Design review of a minibinder against a cyprinid alpha-carbonic anhydrase domain

The surface covered by the binder consisted mainly of strands and adjoining loops, both near the start of the target chain and toward its end. The target was an alpha-carbonic anhydrase domain-containing protein from Cyprinidae, and the binder had 87 residues. Every structure and binding outcome here came from computation, not from experiment.

Target sequence: MLKNNGHTVECELKAGAMGVRGGGLKHKYTVLQFHFHWGGKDLMRHPGSEHTLNGHRSPLEMHIVSRRSDLNDSTTAKVQDGFAVMGFFIESDEKEKDKETSQVWESFTDYLQKIPRKGDKVTITEPFSMHQLLKGVDLSKYYRYNGSLTTPPCDEAVVWTIFKDPIRISRDLLLRFPTKISFDNVYRPRQPLNNRVVYSSAALTAGHTGKAEHILQLLTMQRP

Starting binder: MLLKEYELTYTRESNGEEVTIYIEIIRDDDGDIIVLIEVETKDDPRLIASVREEPDDLEEAIEDIDELLDDVIRMIENPFIILEELN

Computed backbone of the complex, before any changes:
């Protein structure tokens, strides 16, 4: 089910349908939902991601929210790692290199016109794959840190994973978020990461070692 | 400025590869303490896993090394996030 809750659009998954593990996570997680953050109607001049990388803010950011599989609703927010959230930057793909990804995102974003206002909801009737939404993202390349939920209540209960590769979709599909939804998603001022950042990367081909990449990158996030 | 330096050998449980884990504690130009731990594997393509921490002082940095090592090791044993259907 896709919902407009007045702050974002959120897609709830069937209970227990999807899991998350690996990537240095200490536990197995069950996916609850995913949702989006976007900027203004001129996304290219007013991008709306909650995280930045080396000072760059993407037009759009997707969060996949998961709960530790061994916890319930009442205990999850009380532990340091009760939630795991995967963040994906979404950028424009002016050259449209991947028709399969574009078709999945076109089908998904076509639902946005059915939920323009707070409280609107629609059932997604077409089969839909999380893997197809994420095609092109190397799931071994990410930043990892401990933080909080970006919405109230802002408990310190989240293991964040922010992927280095963006999802690339056409500009027209990106613009469906600020144009089909009755509000702009207001992003919050970024805050530096003041603690531990853990990340992994695959070495680049073509003569690069990759070492400079993880030494010089700066990830920031919106404080709750 | 390099304050402490360690290295150790670890044998990966996933594939039997011996890797060297490098640990550095440095003071940056602003005077902040930074812990860096790094390991490179021989996967194809090659995986580099690292941890960066900004502890309050050198004593905290040294105390944190074991936990930071555990994080790096866990990452090289299962480097991919796996998103999977359950049932």
């Amino acid at each position: 089910m896709l919902k407009n809750n007045g702050h974002t659009v959120e897609c709830e998954l069937k209970a227990g349908a999807m899991g998350v593990r690996g990537g240095g996570l200490k536990h197995k997680y069950t996916v609850l939902q995913f949702h989006f953050h976007w900027g203004g109607k001129d996304l290219m001049r007013h991008p709306g991601s909650e995280h930045t990388l080396n000072g760059h803010r993407s037009p759009l950011e997707m969060h996949i929210v998961s709960r530790r599989s061994d916890l319930n609703d009442s205990t999850t927010a009380k532990v340091q790692d009760g939630f795991a959230v995967m963040g994906f930057f979404i950028e424009s793909d002016e050259k449209e290199k991947d028709k399969e990804t574009s078709q999945v995102w076109e089908s998904f974003t076509d639902y946005l016109q059915k939920i323009p206002r707070k409280g609107d909801k629609v059932t997604i009737t077409e089969p839909f794959s999380m893997h197809q939404l994420l095609k092109g993202v190397d799931l071994s390349k990410y930043y990892r840190y401990n933080g909080s939920l970006t919405t109230p209540p802002c408990d310190e209960a989240v293991v964040w994973t922010i992927f280095k590769d963006p999802i690339r979709i056409s500009r027209d599909l990106l613009l469906r978020f600020p144009t089909k939804i009755s509000f702009d998603n207001v992003y919050r001022p970024r805050q530096p990461l003041n603690n531990r950042v853990v990340y992994s990367s695959a070495a680049l081909t073509a003569g690069h070692t990759g070492k400079a990449e993880h030494i010089l990158q700066l990830l920031t996030m919106q404080r709750p | 400025m390099l304050l402490k330096e360690y290295e150790l050998t670890y044998t990966r449980e996933s594939n039997g590869e011996e890797v060297t884990i490098y640990i550095e504690i440095i003071r940056d130009d602003d005077g902040d303490i930074i812990v860096l731990i790094e390991v490179e594997t021989k996967d194809d393509p090659r995986l580099i896993a690292s941890v960066r921490e900004e502890p309050d002082d050198l004593e905290e940095a040294i105390e944190d090394i074991d936990e930071l090592l555990d994080d790096v090791i866990r990452m090289i044993e299962n480097p991919f996030i796996i998103l999977e259907e359950l049932n």

Initially, the binder's tail, Asn78 to Leu86, ran along target residues Gly16 to Gly24 through backbone hydrogen bonds, while Met75 in its helix rested against the target's Tyr142 and Tyr199. Each candidate introduced mutations into the working design, the best binder up to that point.

1. Leucine in place of Glu53 and valine in place of Leu86 were predicted to diminish binding. Leu86 had lain against target residues Gly16 to Gly19, whereas the shorter valine kept only the backbone hydrogen bond to Ala17. Leu53 added little, so the lost tail packing was the likely cause.

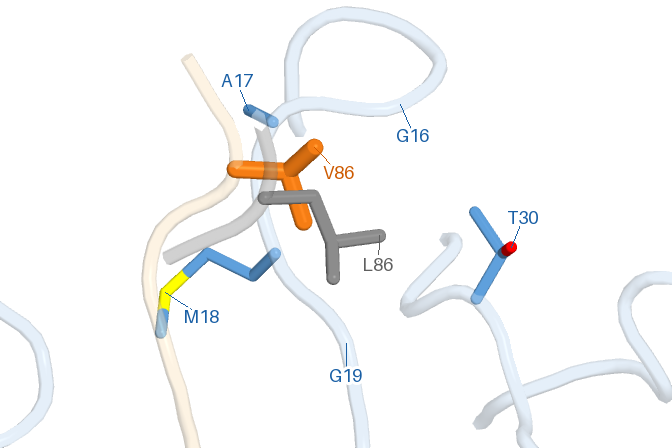
Valine (orange) in place of Leu86 (gray), with target residues Gly16 to Gly19 and Thr30 in blue. The close-ups each come from a single predicted structure, whose polar contacts are dashed; the description keeps to bonds found in a majority of the models.

2. With tyrosine in place of both Ser50 and Glu67, and phenylalanine in place of Leu86, computed binding went down. Tyr50 gained packing against the target's Val198, and Tyr67 found no lasting partner. Phe86 lost contact with the target's Gly16 and Gly19, suggesting that a flat ring fitted there less well than leucine.

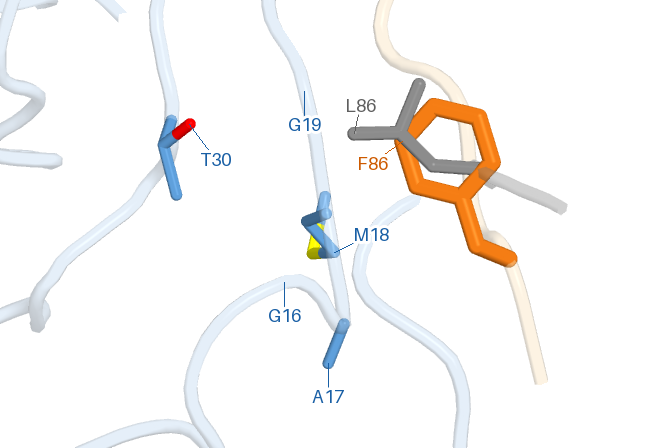
Phenylalanine in place of Leu86, beside target residues Gly16 to Gly19.

3. Leucine in place of Glu84, with phenylalanine in place of Leu86, was predicted to destabilize the complex greatly. Uncharged Leu84 gave up glutamate's salt bridge and packing with the target's Arg21, and Phe86 touched only the target's Ala17. Both losses probably contributed.

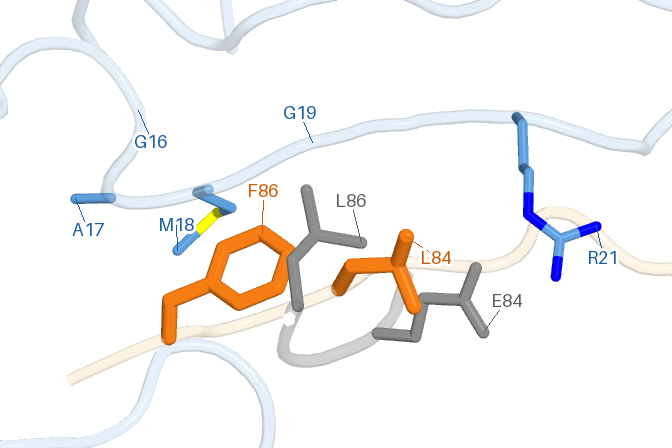
Leucine in place of Glu84 and phenylalanine in place of Leu86 near target Ala17 and Arg21, with the old binder overlaid on the new pose.

4. The candidate with methionine in place of Arg46, phenylalanine in place of Leu68 and tyrosine in place of Arg74 was predicted to bind far worse. Tyr74 removed a like-charge pairing with the target's Lys26 but also the packing against it, while Met46 and Phe68 offered little or no contact. The binder shifted, and no single mutation could be blamed.

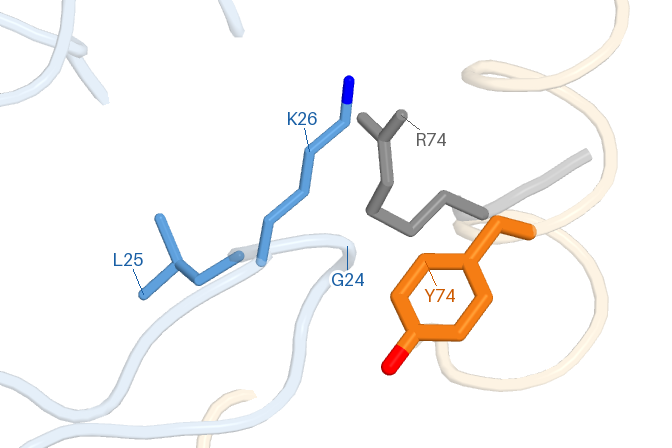
Tyrosine in place of Arg74, with target Gly24, Leu25 and Lys26.

5. Phenylalanine in place of Ala49 and glutamate in place of Asp71 were predicted to diminish binding. Both positions had only grazed the target; now Phe49 lay against its Ser200 and Ser201, and Glu71 hydrogen-bonded to its Tyr199. These gains did not explain the decline, and the starting binder remained the working design.

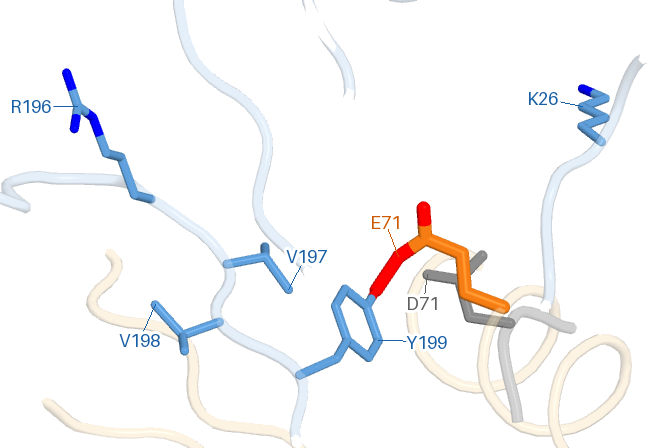
Glutamate in place of Asp71, with target Lys26 and Arg196 to Tyr199.

6. Alanine in place of Glu53 and asparagine in place of Asp71 were predicted to boost binding. Ala53 settled against the target's Val197, where glutamate had made no lasting contact, and Asn71 both hydrogen-bonded to and packed against the target's Tyr199. Neutral side chains may have suited this partly hydrophobic strand better than acids, although their contributions were not separated. Both entered the working design.

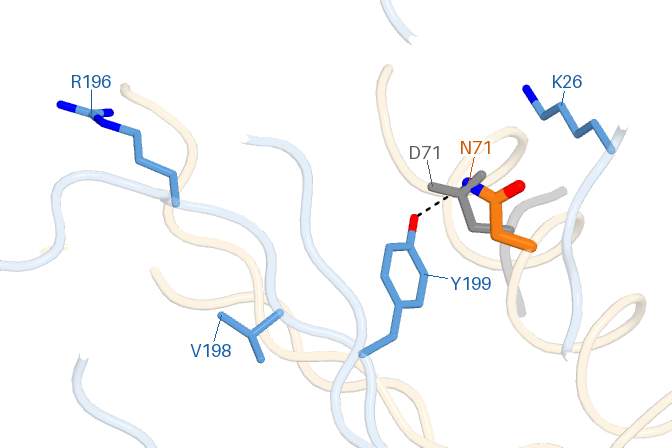
Asparagine in place of Asp71, with target Lys26, Arg196, Val198 and Tyr199.

7. With methionine in place of Leu68, aspartate in place of Ile81 and valine in place of Ile82, computed binding went down sharply. Ile81 had nestled among the target's Val20, Leu25 and Phe163; Asp81 instead paired with the target's Arg21, while Val82 turned toward its Met18, Met86 and Leu139. Met68 reached the target's Val197, but the binder shifted and lost backbone hydrogen bonds, plausibly because the hydrophobic pocket excluded a charge.

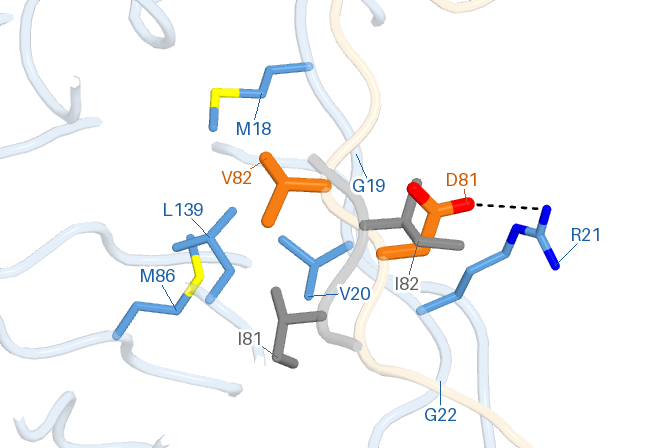
Aspartate in place of Ile81 and valine in place of Ile82, with target Met18 to Gly22, Met86 and Leu139.

8. Glutamine in place of Glu54, phenylalanine in place of Leu68 and threonine in place of Phe80 were predicted to stabilize the complex. Gln54 and Phe68 replaced glancing contacts with packing against the target's Asn194 and Val197, respectively. Thr80 kept its backbone bond and traded the target's Ser140 for Leu139. Phe68 had missed the target in candidate 4, so its fit apparently depended on context. All three joined the working design.

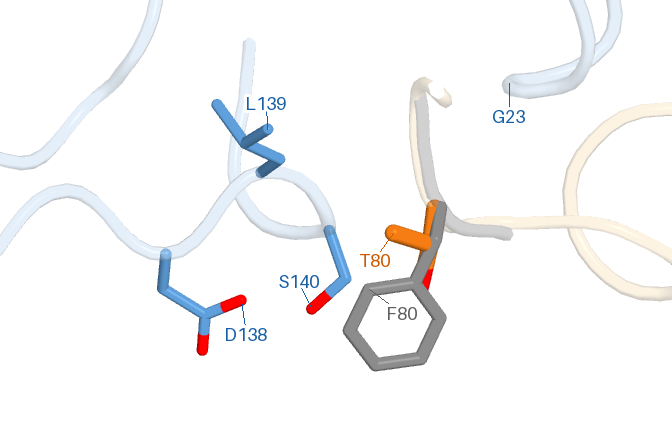
Threonine in place of Phe80, with target Gly23 and Asp138 to Ser140.

9. Phenylalanine in place of Glu38 and tyrosine in place of Glu85 left computed binding about the same. Phe38 exchanged a hydrogen bond to the target's Lys211 backbone for packing, while Tyr85 added contacts with target residues Ser129 to His131. Gains and losses may have cancelled, and neither mutation was kept.

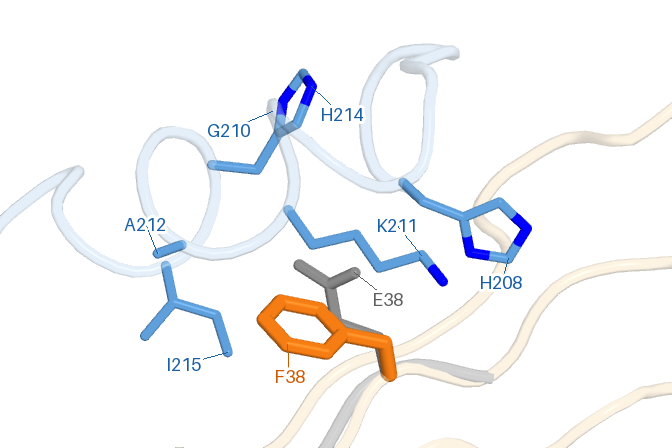
Phenylalanine in place of Glu38, near target Gly210, Lys211 and Ala212.

10. The candidate with glycine in place of Glu38 and aspartate in place of Glu84 was predicted to bind about as well, and was not adopted. Gly38 lost the contacts with the target's Lys211 and Ala212, which thus seemed dispensable. Asp84, unlike the earlier leucine, preserved the salt bridge to the target's Arg21, suggesting that charge mattered more than length.

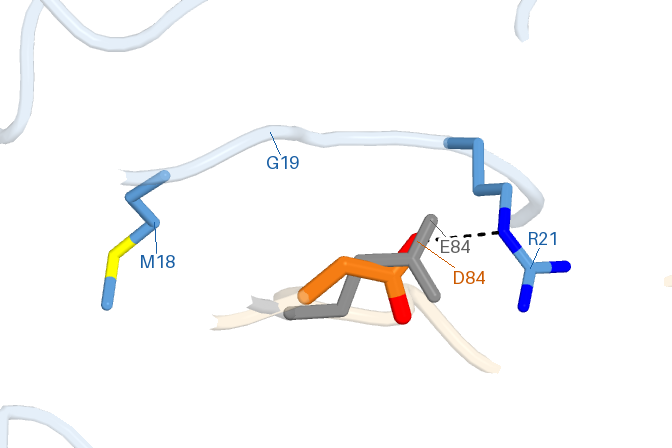
Aspartate in place of Glu84, with target Met18, Gly19 and Arg21.

11. Glycine in place of Leu36, isoleucine in place of Ala49 and glutamate in place of Val51 were predicted to diminish binding severely. Gly36 lost the target's Ala212, Ile49 took over Val51's contact with the target's Tyr199, and Glu51 moved to its Val197. Binder Arg52 also lost its backbone bond to the target's Val198, suggesting that the paired strands had slipped.

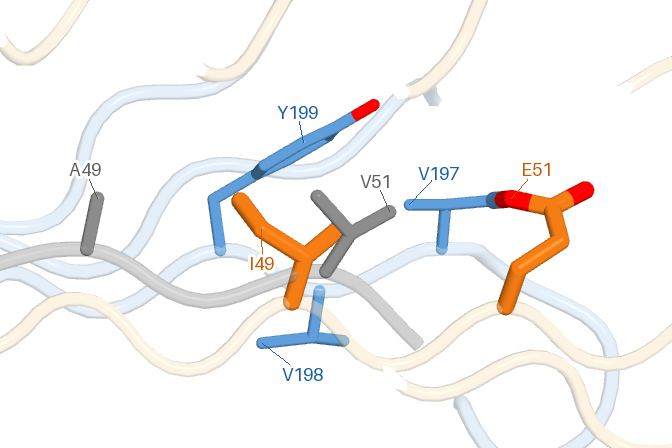
Glutamate in place of Val51 and isoleucine in place of Ala49 beside target Val197 to Tyr199, with the old binder overlaid on the new pose.

12. Aspartate in place of Val51 and serine in place of Leu83 were predicted to destabilize the complex greatly. The original side chains had rested on the target's Tyr199 and Met18, respectively. The new binder could not be placed reliably, so the loss of hydrophobic packing was only a plausible explanation.

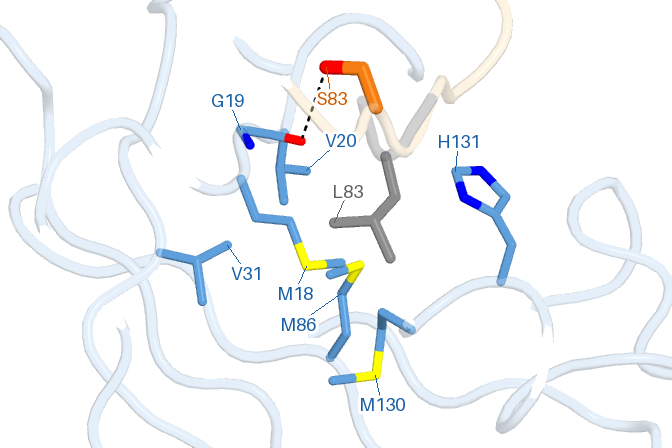
Serine in place of Leu83, near target Met18, Val20 and His131.

13. With methionine in place of both Glu40 and Thr80, and phenylalanine in place of Leu83, computed binding was essentially unchanged. The methionines altered little. Phe83 reached a hydrophobic cluster including the target's Val20, Val31, Met86 and Leu134, but lost the backbone bond to His131, and neighbouring binder residues shed some packing, perhaps offsetting the gain. The working design stayed as it was.

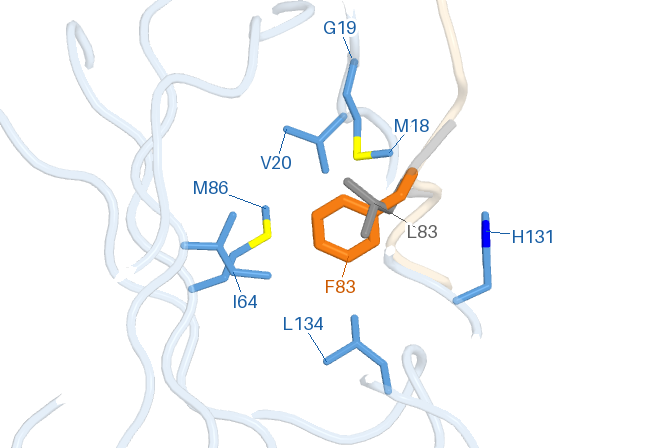
Phenylalanine in place of Leu83, among target Met18, Val20, Ile64, Met86 and Leu134.

14. The candidate carrying leucine in place of Asp44, arginine in place of Asn71 and leucine in place of Ile81 was predicted to bind much worse. Position 44 still had no lasting contact, Arg71 lost the hydrogen bond to the target's Tyr199, and Leu81 exchanged the target's Gly23 and Leu25 for Thr161. The binder shifted and its Ile48, Ser50 and Arg52 lost their backbone pairing with the target, probably a costly change.

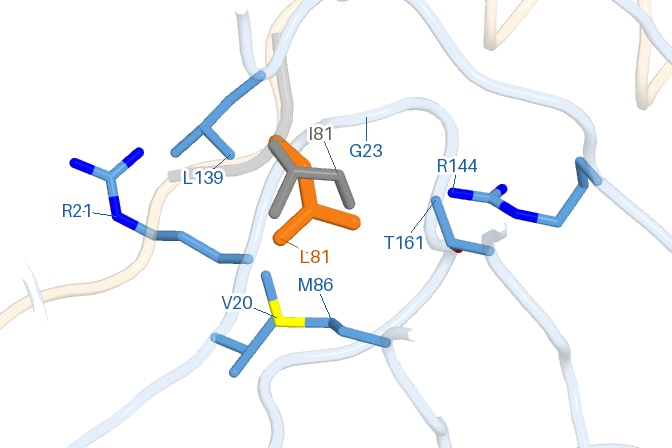
Leucine in place of Ile81, near target Val20, Gly23, Leu139 and Thr161.

15. With tyrosine in place of Leu36 and leucine in place of Pro45, computed binding went down steeply. Tyr36 kept the target's Ala212 and added a hydrogen bond to its Gly210 backbone, while Leu45 lost only faint contacts. The contacts did not account for this result; proline's rigidity may have helped shape the binder's loop.

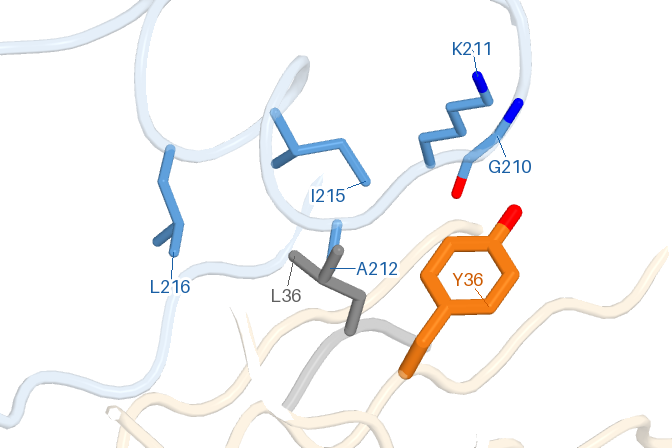
Tyrosine in place of Leu36, near target Gly210, Lys211 and Ala212.

Candidate 8 was the best overall and was predicted to bind far better than the start. It carried Ala53 and Asn71 from candidate 6, together with Gln54, Phe68 and Thr80.

Final binder: MLLKEYELTYTRESNGEEVTIYIEIIRDDDGDIIVLIEVETKDDPRLIASVRAQPDDLEEAIEDIDEFLDNVIRMIENPTIILEELN

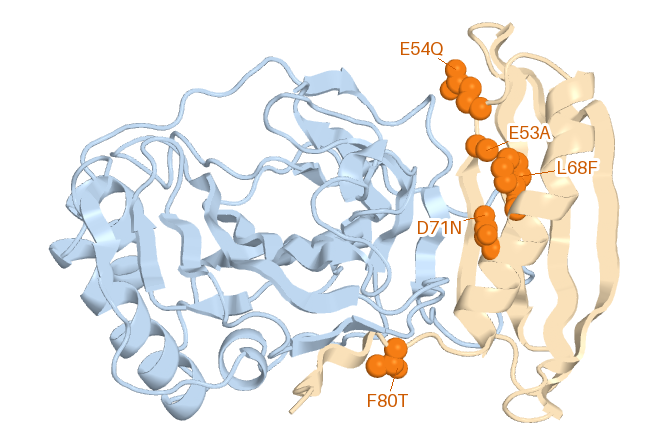
The final complex, with the target pale blue, the binder pale orange and side chains that differ from the start as orange spheres.

The predictions favored a binder that paired backbones with two target stretches: its tail with Ala17 to Gly24, and its residues 47 to 52 with Val198 to Leu204. In the tail, they favored isoleucine at 81 for the hydrophobic pocket, leucine or phenylalanine at 83, an acid at 84 facing the target's Arg21, and leucine at 86. Around the target's Asn194, Val197 and Tyr199, they favored an uncharged set: hydrophobic Val51, Ala53, Phe68 and the unvaried Met75, with polar Gln54 and Asn71. Binder positions 38 and 80 appeared tolerant.

Because mutations always came in groups, the cautions were inferences. The predictions argued against charge at binder positions 51, 71 and 81, a small polar residue at 83, loss of the acid at 84, and replacement of Leu36, Pro45 or Leu86. Extra side-chain contacts alone did not reliably raise computed binding, and every candidate noted above as shifting the binder was predicted to bind far worse.